Mutating a nanobody against the Veg protein

The target is the Veg protein from the Terrabacteria group.

Target sequence: MMKQMDVNKVRNAVKSHTGKKVKVRINRGRHRIDETIGVISETYPSIFLVKTQGNSDMPVRTMSYSYTDVLTKDVQLILCR

Starting nanobody, numbered sequentially along the chain: QVQLVESGGGLVQPGGSLRLSCAASRSFGGILYVGWYRQAPGKERESVASHRLGSGSSYADSVKGRFTISRDNAKNTVYLQMNSLKPEDTAVYYCTTREIFEEEPSWGQGTQVTVSS

All structures and binding effects described here are computed predictions, and none has been tested in an experiment.

Step 1 makes Leu32→Trp in CDR1 and Phe101→Leu in CDR3 of the nanobody. The predicted effect is positive. Leu32 only grazes the target's Val70, whereas the broad tryptophan ring rests against Val70, Leu71 and Lys73. Leu101 gives up phenylalanine's contacts with target Val14, Val22 and Ile40, but keeps Ala13, His17 and Leu77, and packs against Leu79 while retaining the backbone hydrogen bond to it. Elsewhere, the nanobody's Arg52 no longer sits near the like-charged Lys73, and its Gly54 loses a hydrogen bond to target Asp6. The added nonpolar surface at position 32 may help, though the two mutations cannot be judged separately. This variant becomes the reference, the best design so far and the base for further mutations.

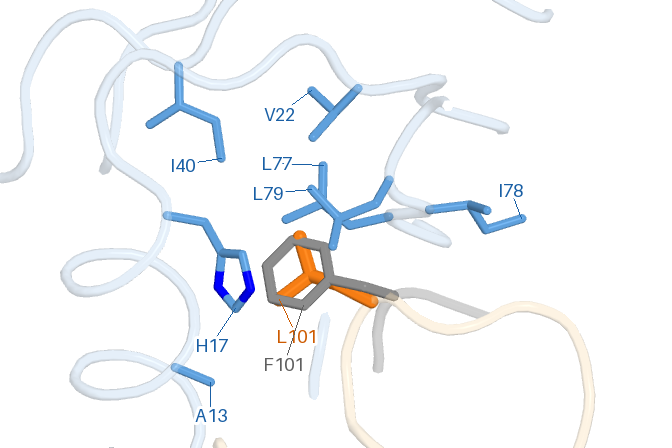
Phe101→Leu, with the old side chain in gray, the new one in orange and target residues, including Ala13, His17, Leu77 and Leu79, in blue. These views use one predicted model apiece and draw its polar contacts as dashes; only those that persist from model to model count as bonds in the text.

Step 2 combines Ile31→Val in CDR1 with Gly54→Met in CDR2. The variant is predicted to bind much more weakly, and its position on the target is uncertain. In the reference, Ile31 has no lasting contact and Gly54 just brushes the target's Asp6, so these contacts do not explain the drop. Neither mutation is kept.

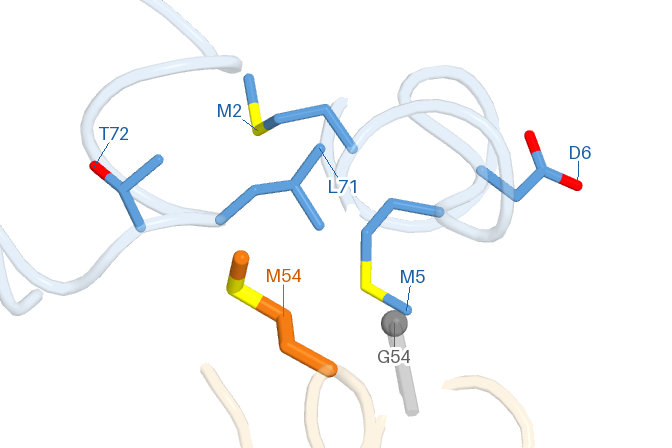
Gly54→Met, shown with target Met2, Asp6 and Leu71.

Step 3 introduces Gly29→Asp in CDR1 and Glu104→His in CDR3. This pair is predicted to strengthen binding. Position 29 trades a faint contact with target Ala13 for an equally faint one with Lys9, and position 104 makes no consistent contact before or after. Aspartate could complement the lysine's positive charge, but no salt bridge appears, and the nanobody's Arg71 now brings a like charge near Lys9. The contacts leave the gain largely unexplained. Both mutations enter the reference.

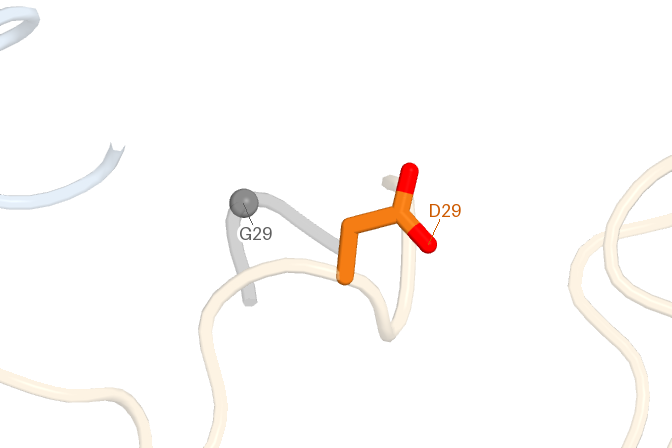
Gly29→Asp, with the old binder laid onto the new pose and no target residue near enough to draw.

Step 4 applies Ile31→Val and Gly54→Met to this updated reference. The predicted effect is positive. Val31 still has no stable contact, but Met54 packs against the target's Asp6 and Leu71 and forms a backbone hydrogen bond to Asp6. Its flexible, nonpolar side chain plausibly covers surface that glycine leaves bare. The nanobody's Leu53 loses contact with target Lys9, and Arg71 no longer lies near that lysine. Both mutations are kept. The contrast with step 2 shows that the same pair can fare very differently depending on the surrounding sequence.

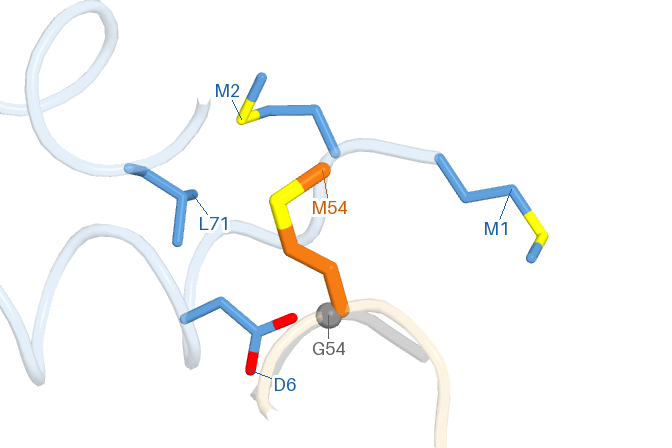
Gly54→Met, shown with target Met1, Met2, Asp6 and Leu71.

Step 5 tests Leu53→His in CDR2 and Glu103→Ser in CDR3. Together they are predicted to diminish binding sharply, with no reliable placement of the nanobody. In the reference, Leu53 lies against target Asp6 and Leu71, and Glu103 against Ile78. A polar ring may replace leucine poorly, and serine may be too short to reach Ile78. The reference stands.

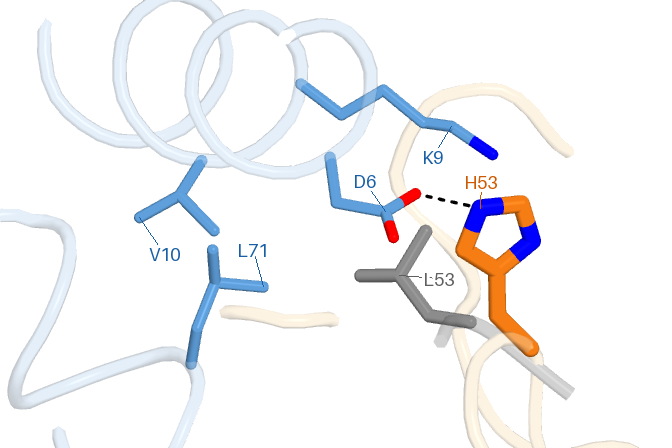
Leu53→His, shown with target Asp6, Lys9, Val10 and Leu71.

Step 6 pairs Leu53→Ala with Glu102→His in CDR3. The predicted effect is strongly negative, and the binding mode is unresolved. Alanine removes most of the side chain that meets the target's Leu71, while histidine lacks the negative charge behind Glu102's salt bridge to target Arg81. Either loss could matter, and both mutations are dropped.

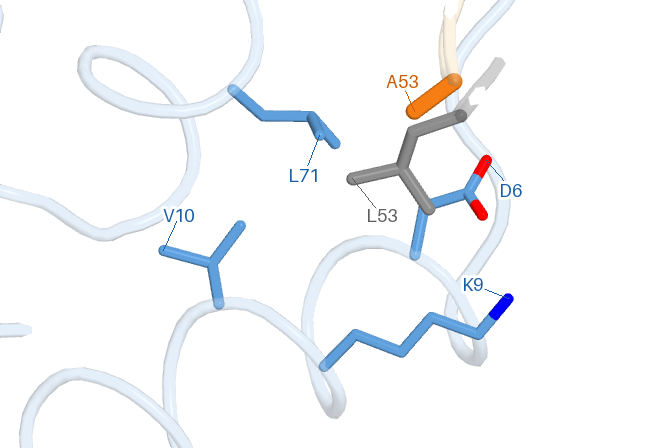
Leu53→Ala, shown with target Asp6, Val10 and Leu71.

Step 7 makes Arg98→Asn and Ile100→Asp, both in CDR3. Much weaker binding is predicted, without a dependable model of the complex. Arg98 sits near the target's Lys73, so removing its charge might be expected to ease repulsion. Ile100, however, rests on Val10 and Ala13 of a target helix, where a charged aspartate would probably be costly to bury. The reference is unchanged.

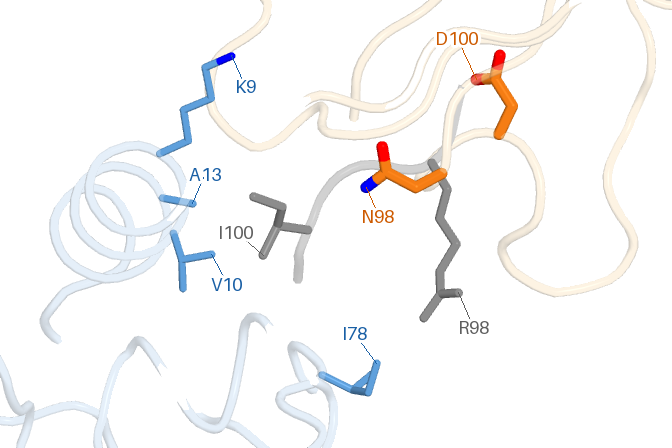
Ile100→Asp and Arg98→Asn laid onto the earlier design's pose, with target Lys9, Val10, Ala13 and Ile78.

Step 8 brings in Asp29→Trp and Ile100→Val. The variant is predicted to bind far more weakly and has no clear docking position. Asp29 only skims target Lys9, and tryptophan replaces its charge with considerable bulk. Valine stays nonpolar but is one carbon smaller than isoleucine, which may loosen the fit against Val10 and Ala13. The pair is discarded.

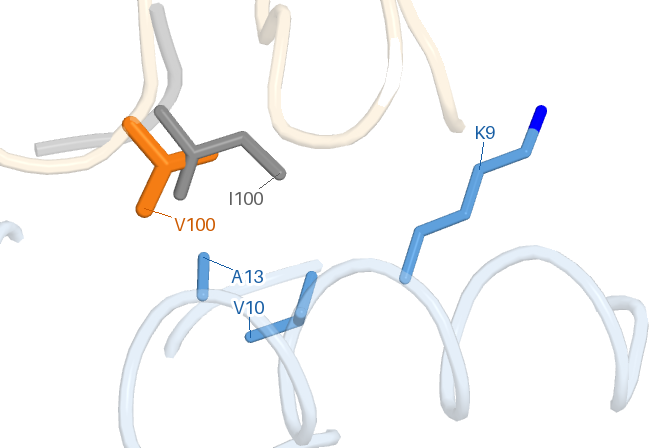
Ile100→Val, shown with target Lys9, Val10 and Ala13.

Step 9 combines Leu53→Ala with Arg98→Leu. These mutations are predicted to weaken binding greatly. Ala53 loses the target's Leu71 and hardly reaches Asp6, and neighboring Met54 loses its hydrogen bond to Asp6. Leu98 removes the like charge near Lys73 but finds no regular partner. New contacts from the nanobody's Trp32 to target Val10, and from Ile100 to Lys9, evidently do not compensate. The pattern suggests that Leu53 helps seat CDR2, so far as a paired change can show. Neither mutation is retained.

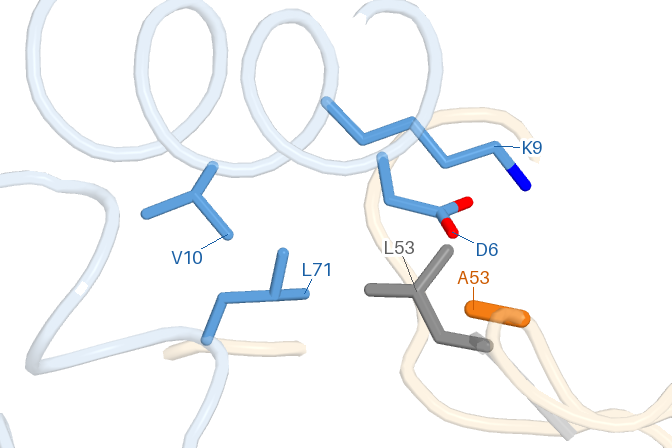
Leu53→Ala beside target Asp6, Lys9, Val10 and Leu71.

Step 10 makes Trp32→Leu and Glu102→Asp. The predicted effect is strongly negative, and the complex cannot be modeled with confidence. Leucine offers less surface than tryptophan for covering target Val70, Leu71 and Lys73. Aspartate keeps the negative charge but may be too short to pair well with Arg81. The reference stays as it is.

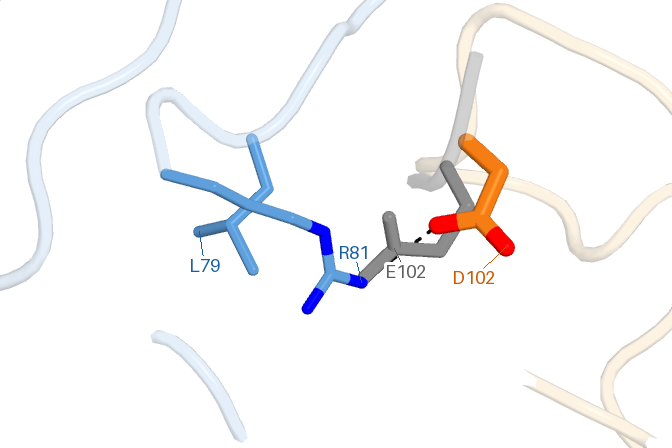
Glu102→Asp, shown with target Leu79 and Arg81.

Step 11 introduces Met54→Tyr and Arg98→Ile. This variant is predicted to bind more weakly. Tyr54 keeps the backbone hydrogen bond to target Asp6 and the contact with Leu71, and it exchanges packing on Asp6 for Met2 and Thr72. Ile98 makes no sustained contact. The nanobody's Trp32 gains target Val10, but Leu101 loses Ala13, and Arg71 again approaches the like-charged Lys9. The rigid ring may shift the fit, or Arg98 may have a role its contacts do not reveal. The variant is set aside.

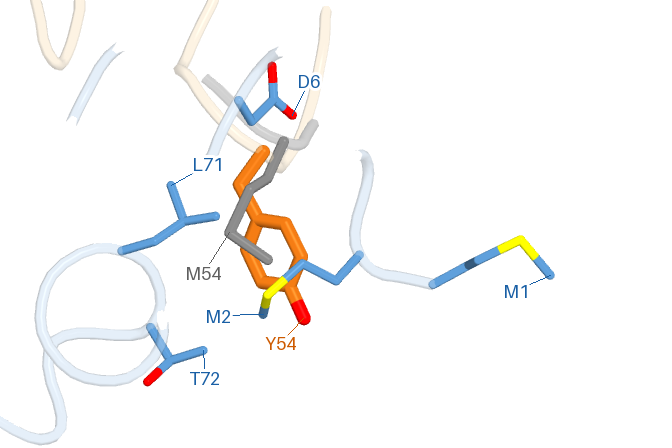
Met54→Tyr, shown with target Met2, Asp6, Leu71 and Thr72.

Step 12 tests Trp32→Tyr with Leu53→Lys. The pair is predicted to diminish binding greatly, leaving the nanobody's orientation in doubt. Both original residues pack against the target's Leu71. Tyrosine is smaller and more polar than tryptophan, and lysine, although it could in principle pair with Asp6, brings a charge to that nonpolar contact. Neither is adopted.

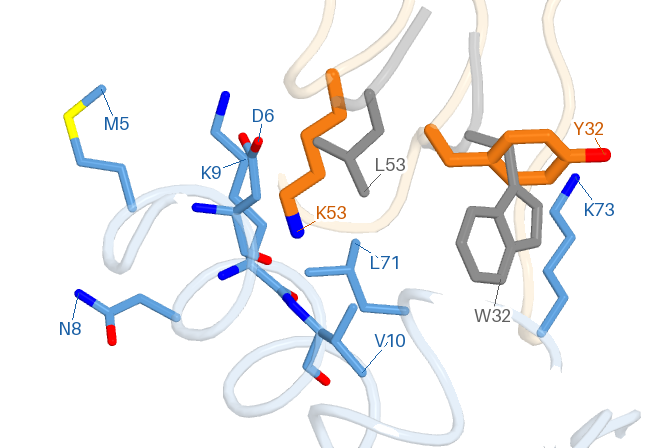
Trp32→Tyr and Leu53→Lys laid onto the earlier design's pose, with target Asp6, Leu71 and Lys73.

Step 13 joins Arg98→Leu to Ile100→Asp. Binding is predicted to be far weaker, and no trustworthy arrangement emerges. As in step 7, a carboxylate replaces the hydrocarbon that meets target Val10 and Ala13. That is a likely cause, although both steps also remove Arg98. The reference holds.

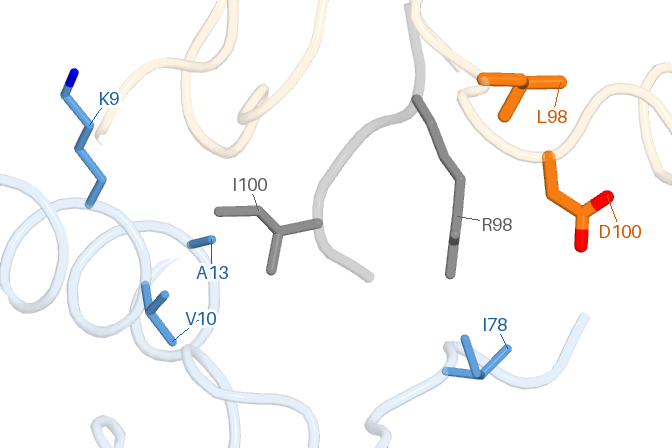
Ile100→Asp and Arg98→Leu laid onto the earlier design's pose, with target Val10, Ala13 and Ile78.

Step 14 changes adjacent CDR3 residues, Ile100→Leu and Leu101→His. The predicted effect is strongly negative, with an ill-defined binding position. Leucine matches isoleucine in size but branches differently, which may alter its fit on target Val10 and Ala13. Histidine puts polar atoms where Leu101 meets the nonpolar Ala13, Leu77 and Leu79. Both mutations are rejected.

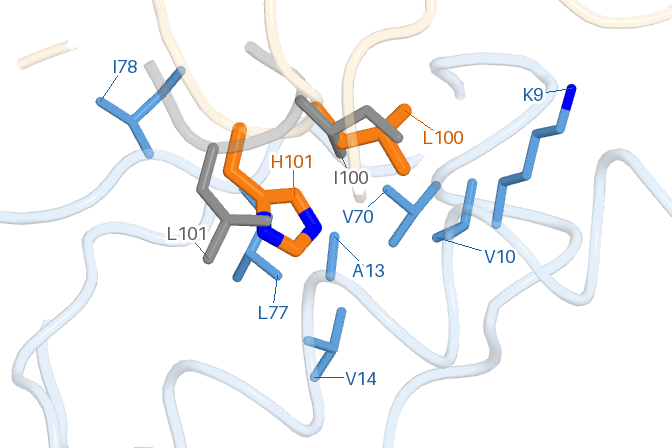
Leu101→His and Ile100→Leu laid onto the earlier design's pose, with target Val10, Ala13, Val14 and Leu77.

Step 15 makes Arg98→Val and Leu101→Pro. They are predicted to weaken binding severely, and the modeled placement is unreliable. Valine removes the charge near target Lys73. Proline restricts the backbone and has no amide hydrogen, so it could disrupt both the packing of position 101 and its backbone hydrogen bond with target Leu79. The reference is retained.

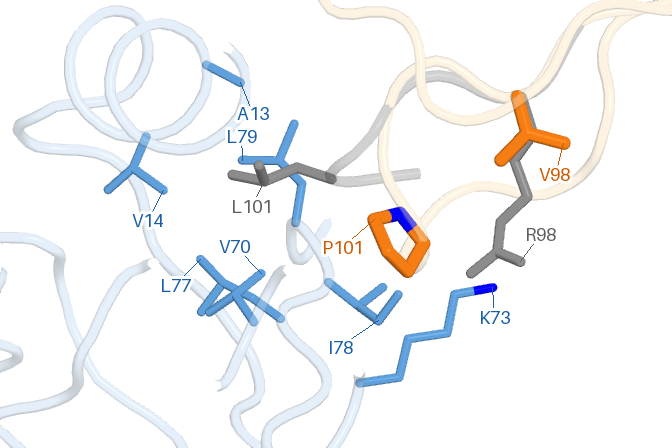
Leu101→Pro and Arg98→Val laid onto the earlier design's pose, with target Ala13, Lys73, Leu77 and Leu79.

Step 16 pairs Leu101→Val with Glu102→Trp. The nanobody is predicted to bind much more weakly, with no well-supported position on the target. Valine may be too short to span target Ala13, His17, Leu77 and Leu79, and tryptophan cannot form the salt bridge to Arg81. Neither mutation carries forward.

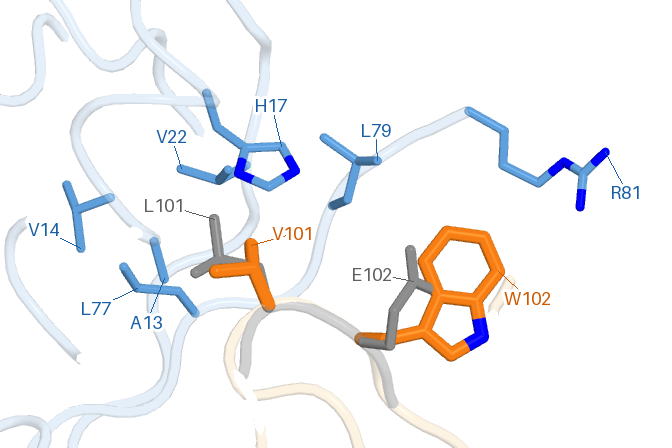
Leu101→Val and Glu102→Trp, shown with target Ala13, His17, Leu79 and Arg81.

Step 17 introduces Leu101→Phe and Glu103→Phe. The predicted effect is strongly negative, and the geometry of the complex is uncertain. Phe101 packs well in the starting design, so the target can accommodate that ring. It may fit less well alongside the later mutations, or a second ring may be awkward where Glu103 meets target Ile78. The reference remains in place.

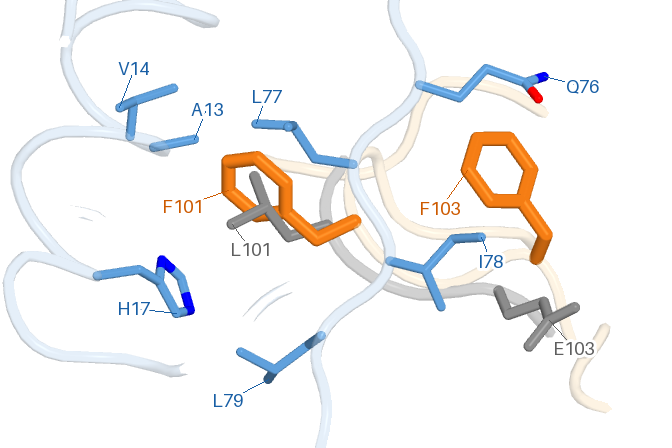
Leu101→Phe and Glu103→Phe, shown with target Ala13, His17, Leu77 and Ile78.

Step 18 combines Ile100→Leu with Glu102→Lys. This pair is predicted to diminish binding sharply, and no convincing bound model results. Lysine replaces the attraction to target Arg81 with likely repulsion, while leucine reshapes the contact with Val10 and Ala13. Both mutations are discarded.

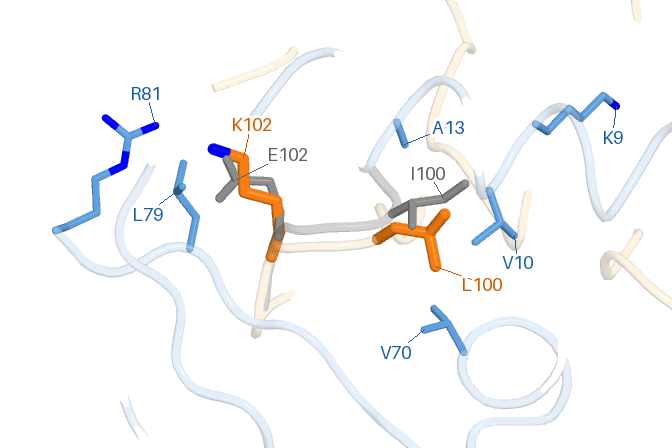
Ile100→Leu and Glu102→Lys, shown with target Val10, Ala13 and Arg81.

The best design overall is the reference from step 4, carrying Gly29→Asp, Ile31→Val, Leu32→Trp, Gly54→Met, Phe101→Leu and Glu104→His. It is predicted to bind much more tightly than the starting nanobody, and its interface is modeled with confidence.

Final sequence: QVQLVESGGGLVQPGGSLRLSCAASRSFDGVWYVGWYRQAPGKERESVASHRLMSGSSYADSVKGRFTISRDNAKNTVYLQMNSLKPEDTAVYYCTTREILEEHPSWGQGTQVTVSS

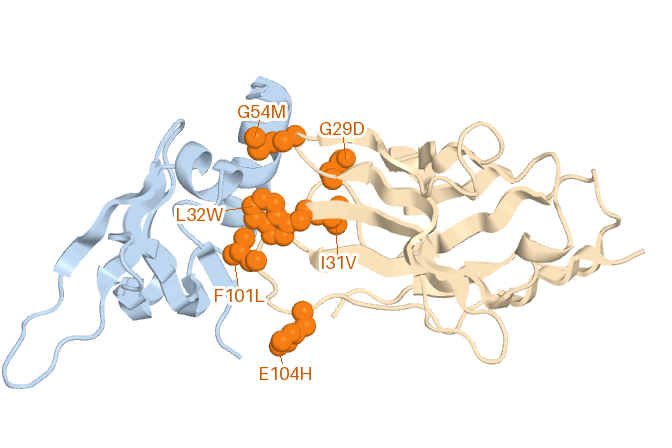
The final complex, with the target in pale blue, the nanobody in pale orange and side chains that differ from the start as orange spheres.

Because every mutation comes in a pair, preferences at single positions are inferences. Against this target, the predictions favor nonpolar packing supported by backbone hydrogen bonds and a salt bridge. Around the target's Val70, Leu71 and Asp6, they favor a large aromatic residue at nanobody position 32, leucine at 53 and a flexible methionine at 54. In CDR3, they favor isoleucine at 100 against target Val10 and Ala13, and leucine at 101 against Ala13, His17, Leu77 and Leu79, with its backbone free to bond to Leu79. Glutamate suits position 102, opposite Arg81, and position 103, beside Ile78.

The predictions argue against shrinking the favored nonpolar side chains or making them polar or charged, placing proline at 101, and shortening, neutralizing or reversing the charged side chain at 102. They also favor leaving the nanobody's Arg98 alone: despite its nearness to target Lys73, no variant that replaces it is predicted to boost binding.